Interviewer: How does a small helical protein grip a site where exposed hydrophobic side chains sit among charged and polar ones?

Designer: It has to cover the greasy patches while giving any polar group it buries a partner. Here the target is peptidyl-tRNA hydrolase from Fungi incertae sedis, and the design is an 88-residue minibinder. All structures and binding effects we discuss are computed, and none is measured.

Interviewer: The target sequence is: MTLTSSPAPQTESLTTDTKPTALLSPPTTEQMPLTMFVVIRKDLAKTLSWPAGSVITQACHATAAVLHLNKDNPDVQQYLKDWKGMTKVSYEVKNETALRAVADKLTDKNIPYHMWVEQPENIITCLATVPIRKDSAGDAFKKCSLYR

The starting binder, our first baseline, is: MLTNDELVAELARELQERPFERTRRLLRARVASGELSPEEAYDIVRRALRRHRESDPFVDRPFTEELARALFRHVLGADLEDLLEAAR

Backbone model:
Amino acid sequence: MTLTSSPAPQTESLTTDTKPTALLSPPTTEQMPLTMFVVIRKDLAKTLSWPAGSVITQACHATAAVLHLNKDNPDVQQYLKDWKGMTKVSYEVKNETALRAVADKLTDKNIPYHMWVEQPENIITCLATVPIRKDSAGDAFKKCSLYR
Amino acid sequence: MLTNDELVAELARELQERPFERTRRLLRARVASGELSPEEAYDIVRRALRRHRESDPFVDRPFTEELARALFRHVLGADLEDLLEAAR
């Protein structure tokens, strides 16, 4: 009907002989990769003398549980779909009080996490977040150190 | 009526098999009635935890008094120190 625009075809898309992938990349910001943050009480090993295997298993419990409990979360689904590239960071905190302080920060930021309760003693040992982009964490882990 | 040694054995067995509801109820009732002192209940719990640790070749976590107190709070529903003060 309106023939006013014999508008030139959109040649600009044709003029980008650069790799099409560069145009298909996230244009302005590449989202940070999804990362699970795991926070472990260091006093399990240091004070309670738990062997490395028992401490490692706490992180396994917390990460498995948080993924299971949040299986309908789209970031969980994407994280698991891309399992070959999944990333985790393991932090340590001094004791139970410090672990609860991290949990409080995560709650304040509306970041889902799971606190693992180890039996038979019924003690908290470790927490794991759902997969998040690292910049979403704010200062939640500011007082944590990498688990060594 | 189970003796204290029999309660230790039963609780240690139940720690392997979970849950330990029967032994929990017995210990709570006997502490509440005064039939067991808080000290006696703690001795039962710590001996049961030690026996549990010794009986499982796949668990390599040492016994500590801190873990025994944590288990006591779980089993009795109160901290040992609080029960000791209430009994004074």
């Amino acid at each position: 009907m309106t023939l006013t625009s014999s508008p030139a075809p959109q040649t600009e898309s044709l003029t980008t002989d650069t790799k099409p992938t560069a145009l298909l990349s996230p244009p302005t910001t590449e989202q940070m990769p999804l990362t699970m943050f795991v926070v472990i009480r260091k006093d399990l090993a240091k004070t309670l003398s738990w062997p490395a295997g028992s401490v490692i298993t706490q992180a396994c419990h917390a990460t498995a549980a948080v993924l299971h409990l949040n299986k309908d979360n789209p970031d969980v689904q994407q994280y698991l779909k891309d399992w070959k590239g999944m990333t985790k960071v393991s932090y340590e905190v001094k004791n139970e009080t410090a672990l609860r302080a991290v949990a409080d920060k995560l709650t304040d930021k509306n970041i889902p996490y799971h606190m693992w309760v180890e039996q038979p003693e019924n003690i908290i040992t470790c927490l794991a977040t759902v997969p998040i982009r690292k910049d979403s964490a704010g200062d939640a882990f500011k007082k944590c150190s990498l688990y060594r | 009526m189970l003796t204290n040694d029999e309660l230790v054995a039963e609780l240690a067995r139940e720690l392997q098999e979970r849950p330990f509801e029967r032994t929990r109820r017995l210990l709570r009732a006997r502490v509440a009635s005064g039939e067991l002192s808080p000290e006696e209940a703690y001795d039962i719990v710590r001996r049961a935890l030690r026996r549990h640790r010794e009986s499982d070749p796949f668990v390599d976590r040492p016994f500590t008094e801190e873990l025994a107190r944590a288990l006591f709070r779980h089993v009795l529903g109160a901290d040992l120190e609080d029960l000791l003060e209430a009994a004074r």

Binder P62, in a loop, touches target S49, and L71, on helix 4, touches target P120 and E121. Would P62→K + L71→P mature affinity?

Designer: No, predicted affinity erodes, and no reliable pose emerges. Proline probably disrupts helix 4, though either mutation could be responsible.

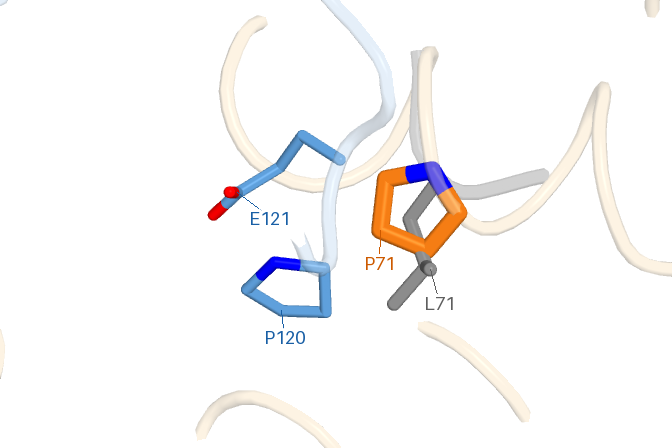
L71→P on the earlier pose near target P120 and E121, with the old side chain gray, the new one orange and target residues blue. Dashes in these pictures mark polar contacts in a single prediction; some don't hold up in repeat predictions, and the text doesn't count them.

Interviewer: Binder L67, on helix 4, lies against target L48 and E121. Does L67→R improve or spoil binding?

Designer: It tends to spoil predicted binding, leaving the placement uncertain. Arginine could pair with E121 in principle, but a charge probably suits the neighboring leucine poorly.

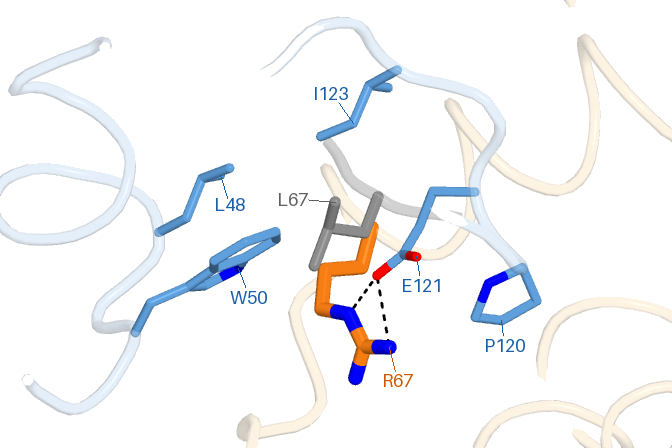
L67→R with target L48, W50, P120, E121 and I123.

Interviewer: Binder loop residue R18 touches target Q119, and L71 covers P120 and E121. Is the target held less tightly after R18→Y + L71→K?

Designer: Yes, less tightly in the prediction, with no dependable pose. Lysine may cover the proline ring less well than leucine, but its effect isn't separable from the tyrosine's.

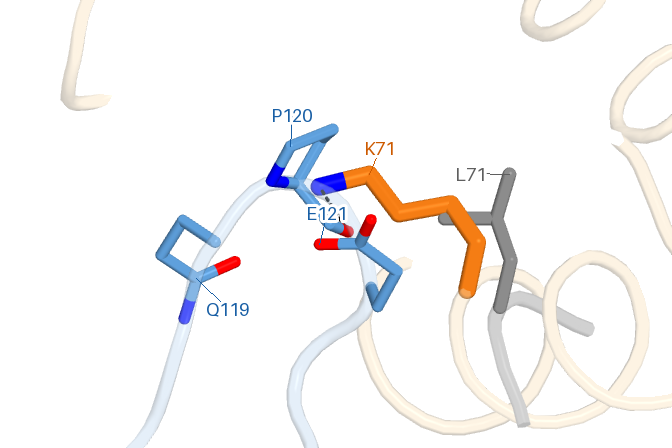
L71→K with target Q119, P120 and E121.

Interviewer: Binder loop residue R61 touches target W50, hydrogen-bonds to S54 and forms a salt bridge with E118. Would R61→A + L67→I, which also changes the leucine beside L48, mature affinity?

Designer: No, computed affinity falls and the docking is unresolved. Alanine cannot supply arginine's polar bonds, although isoleucine's different branching may also cost something.

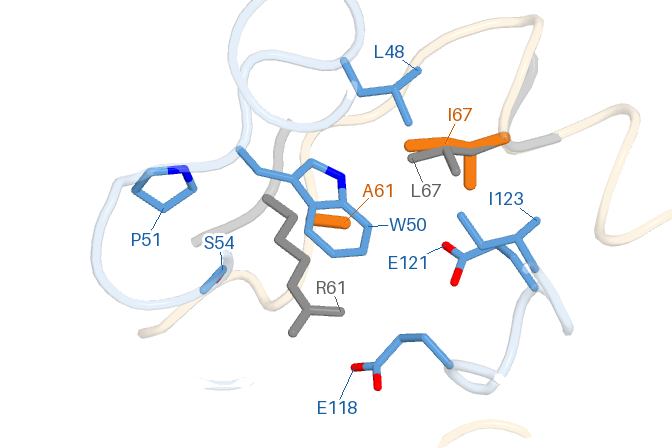
R61→A + L67→I on the earlier pose, near target L48, W50, S54 and E118.

Interviewer: R61→K + H74→Y keeps a positive charge for target E118 and enlarges the helix 4 histidine touching target N122. Better or worse?

Designer: Worse, by prediction, and without a trustworthy pose. Lysine may not replace arginine's flat, multiply bonding tip, or tyrosine may crowd N122.

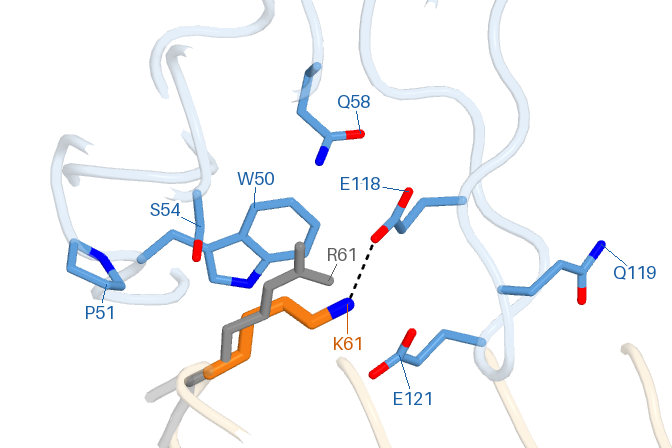
R61→K with target W50, S54 and E118.

Interviewer: Does L67→N + H74→S loosen binding, with small polar residues facing target L48, E121 and N122?

Designer: Yes, it is expected to, and no clear binding geometry remains. Losing hydrophobic cover over L48 is plausible, but serine may share the blame.

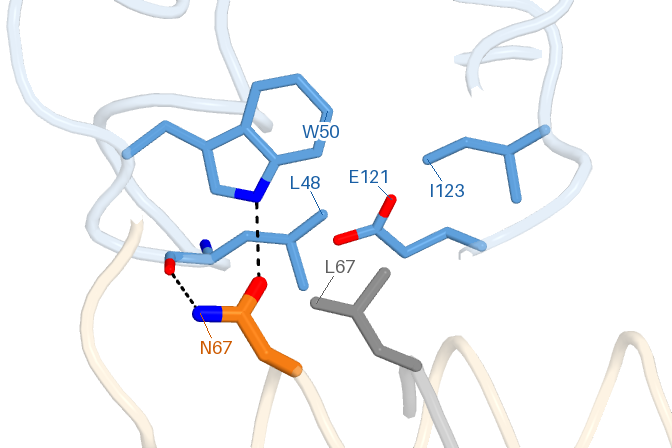
L67→N with target L48, W50, E121 and I123.

Interviewer: L67→F keeps that contact with target L48 and E121 hydrophobic. Does affinity mature?

Designer: No, modelled affinity declines, with the pose in doubt. I infer that this spot needs leucine's size and shape as well as its greasiness.

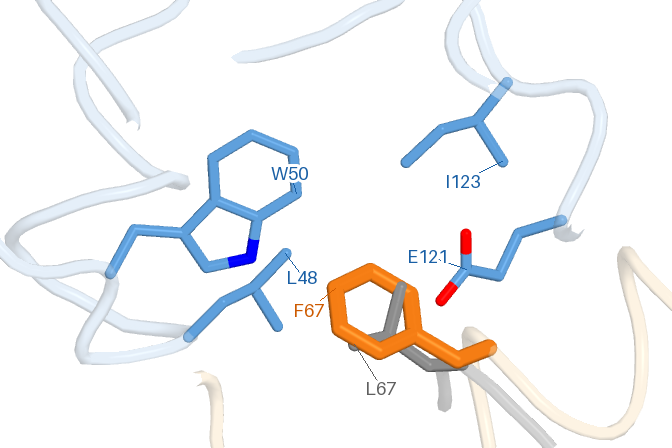
L67→F with target L48, W50, E121 and I123.

Interviewer: Binder H52, on helix 3, only grazes target P120, while H74 rests on N122. Does H52→Y + H74→N help or hurt?

Designer: It helps predicted binding, and this variant becomes the baseline. Y52 packs against P120, and N74 hydrogen-bonds to that proline's backbone while still touching N122. Binder R18 also gains a hydrogen bond to the backbone of target Q119. Aromatic rings pack well on proline, and an amide suits exposed backbone, so either mutation could contribute.

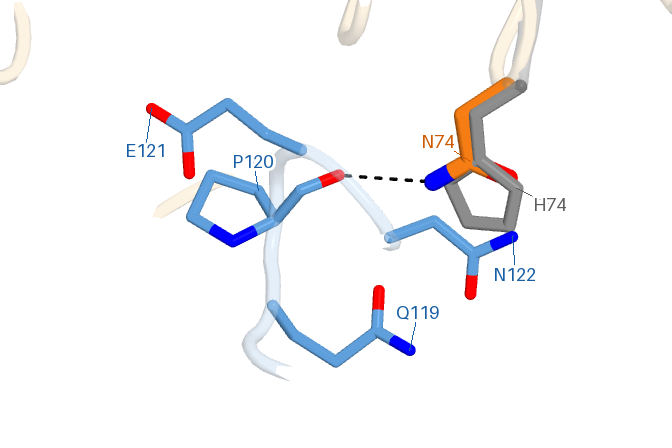
H74→N with target Q119, P120, E121 and N122.

Interviewer: In this baseline, R61 touches target W50 and S54 and pairs with E118. Is binding weaker after R61→N?

Designer: Yes, the prediction is weaker and offers no firm pose. Asparagine is neutral and probably too short to span those partners.

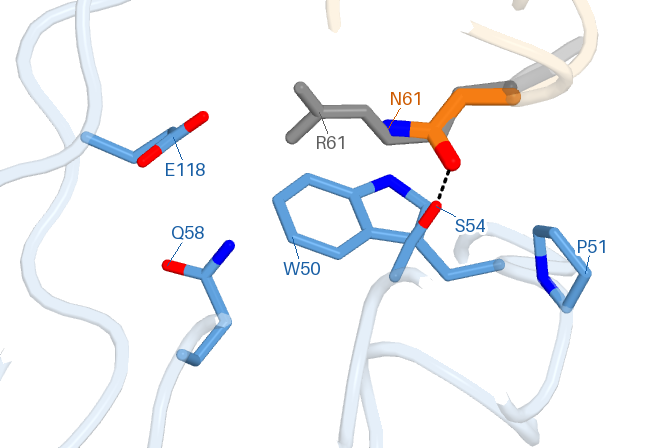
R61→N with target W50, S54 and E118.

Interviewer: L67 still touches target L48 and E121. Would L67→R mature affinity on this baseline?

Designer: No, predicted affinity drops sharply, and the binder has no settled position. The added contacts around target P120 apparently don't make a charge acceptable here.

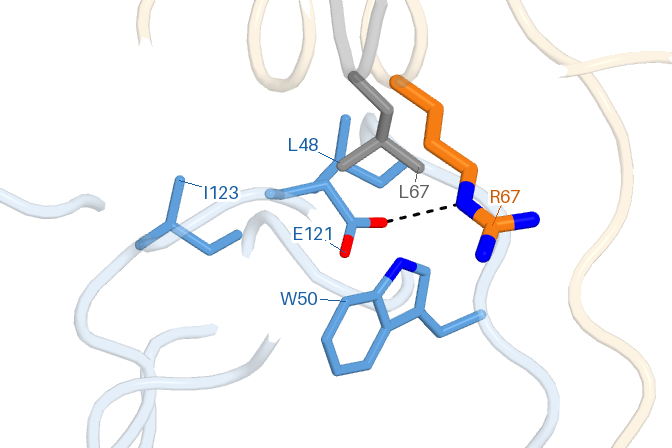
L67→R with target L48, W50, E121 and I123.

Interviewer: Binder E66, on helix 4, touches target L48, and R61 lies across W50, S54 and E118. Does R61→W + E66→L improve or spoil things?

Designer: It spoils predicted binding badly, with no credible pose. Tryptophan cannot form the salt bridge, which may explain the loss, so we learn little about leucine at 66.

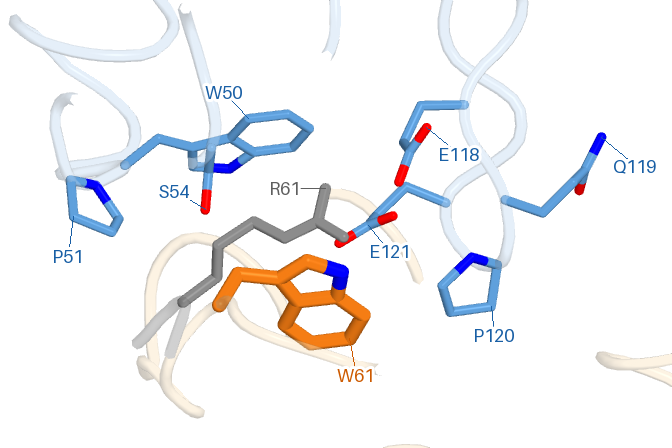
R61→W with target W50, S54 and E118.

Interviewer: R61→E reverses the charge facing target E118, W50 and S54. Is the target bound less tightly?

Designer: Yes, far less tightly by computation, and the arrangement is uncertain. Repulsion from E118 would explain why this looks more damaging than asparagine.

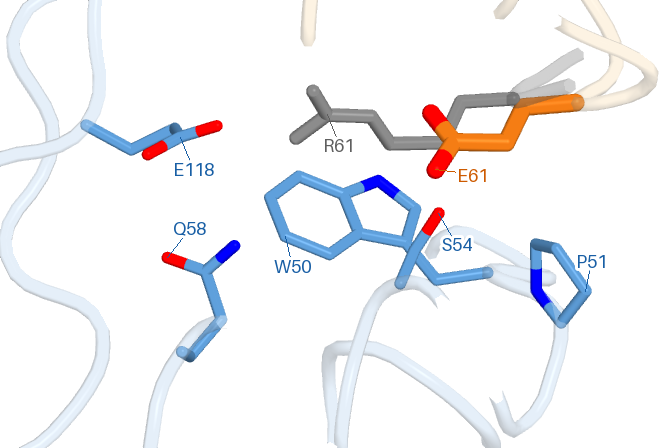
R61→E with target W50, S54 and E118.

Interviewer: Would E66→Y, replacing the glutamate against target L48, count as affinity maturation?

Designer: Yes, predicted affinity rises, and the baseline takes on Y66. It packs against target L48 and I123 and hydrogen-bonds to R41. Binder A70 now touches target E121, while L67 loses contact with L48. Tyrosine probably suits this mixed patch by offering a ring to the hydrophobic residues and a hydroxyl to the arginine.

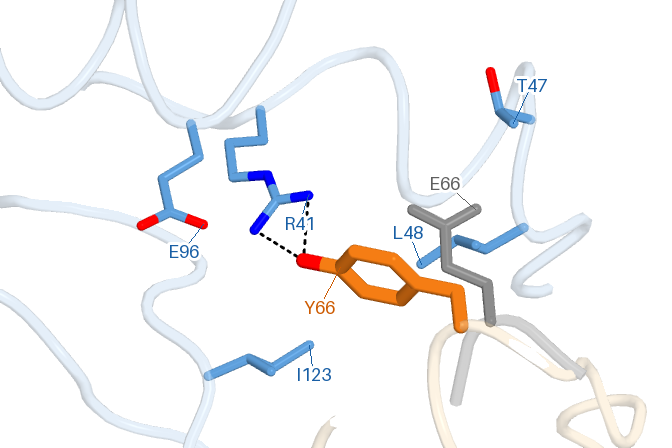
E66→Y with target R41, L48 and I123.

Interviewer: Binder L49, on helix 3, just brushes target E121, and loop residue D60 hardly reaches target P51. Does L49→Y + D60→R improve or spoil binding?

Designer: It improves modelled binding, so both carry forward. Y49 packs against E121 and hydrogen-bonds to it, while R60 stays marginal. Binder L67 regains target L48 and adds W50, though the Y66 contact with I123 and the A70 contact with E121 disappear. The contacts point to tyrosine's reach and hydroxyl, but neither mutation is tested alone.

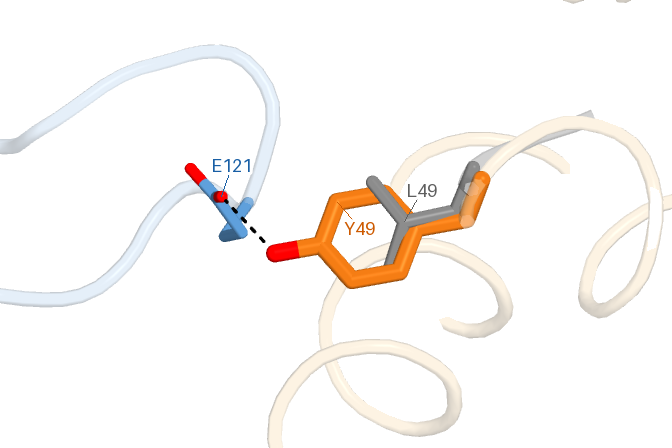
L49→Y with target E121.

Interviewer: Neither binder D43, on helix 3, nor A78, in a loop, consistently touches the target. Does D43→E + A78→I weaken binding?

Designer: Yes, it is predicted to, so the baseline stays. Neither new residue makes a lasting contact, yet binder Y66 loses its hydrogen bond to target R41. The contacts don't explain how that effect travels.

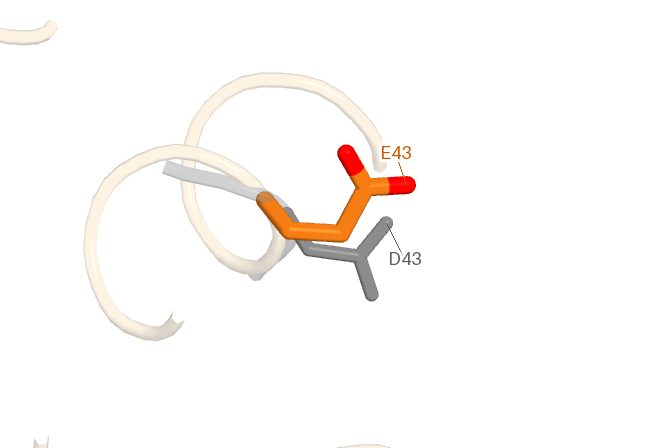
D43→E, with no target residue close enough to draw.

Interviewer: Binder Y49 packs against and hydrogen-bonds to target E121, and P62 touches target S49. Would Y49→F + P62→I mature affinity?

Designer: No, expected affinity falls steeply, and no convincing pose remains. Phenylalanine lacks the bonding hydroxyl, and removing proline may loosen the loop carrying R61. Either could matter.

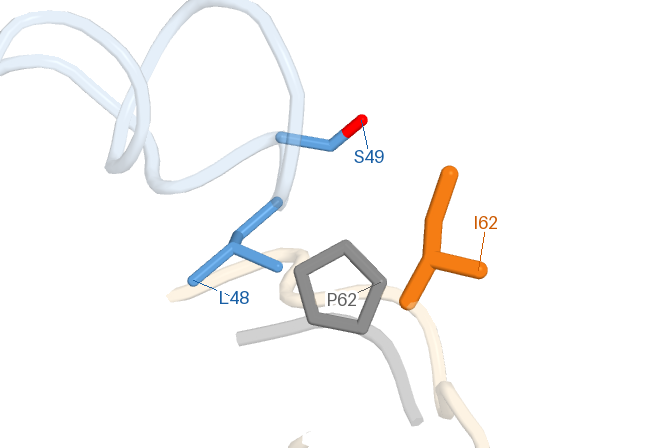
P62→I with target L48 and S49.

Interviewer: Which design comes out best overall?

Designer: The one carrying L49→Y + H52→Y + D60→R + E66→Y + H74→N. Its predicted binding is far better than the start's, and its interface is confidently modelled.

Its sequence is: MLTNDELVAELARELQERPFERTRRLLRARVASGELSPEEAYDIVRRAYRRYRESDPFVRRPFTEYLARALFRNVLGADLEDLLEAAR

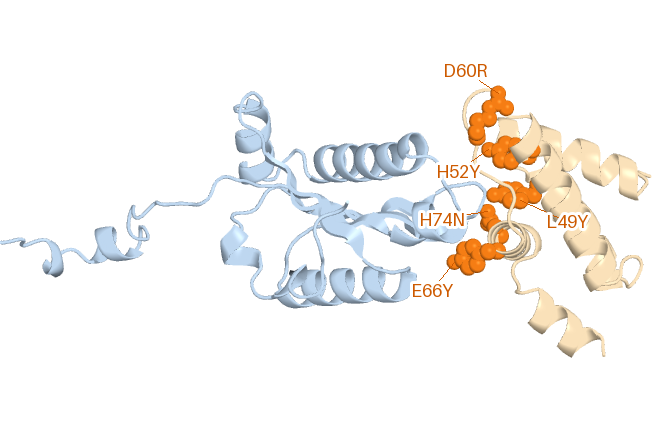
The whole final complex, with the target pale blue, the binder pale orange and the side chains that differ from the start as orange spheres.

Interviewer: What does this target want from a binder?

Designer: The predictions favor surrounding the target loop from Q119 to N122. Binder L15, Y52 and L71 cover P120 with hydrophobic or aromatic side chains. R18 and N74 hydrogen-bond to the loop's backbone, while Y49's hydroxyl and R53's positive charge engage E121.

Alongside it, they favor arginine at binder position 61 for target W50, S54 and E118, leucine at 67 for L48, W50 and E121, and tyrosine at 66 for L48 and R41. Binder P62 rests against target S49.

They disfavor replacing R61, especially with an acid, and putting a charge or an aromatic ring at 67. Variants that replace P62 or L71 also fare worse, though always with a second mutation. The predicted gains come with keeping those residues and adding side chains that can both pack and hydrogen-bond.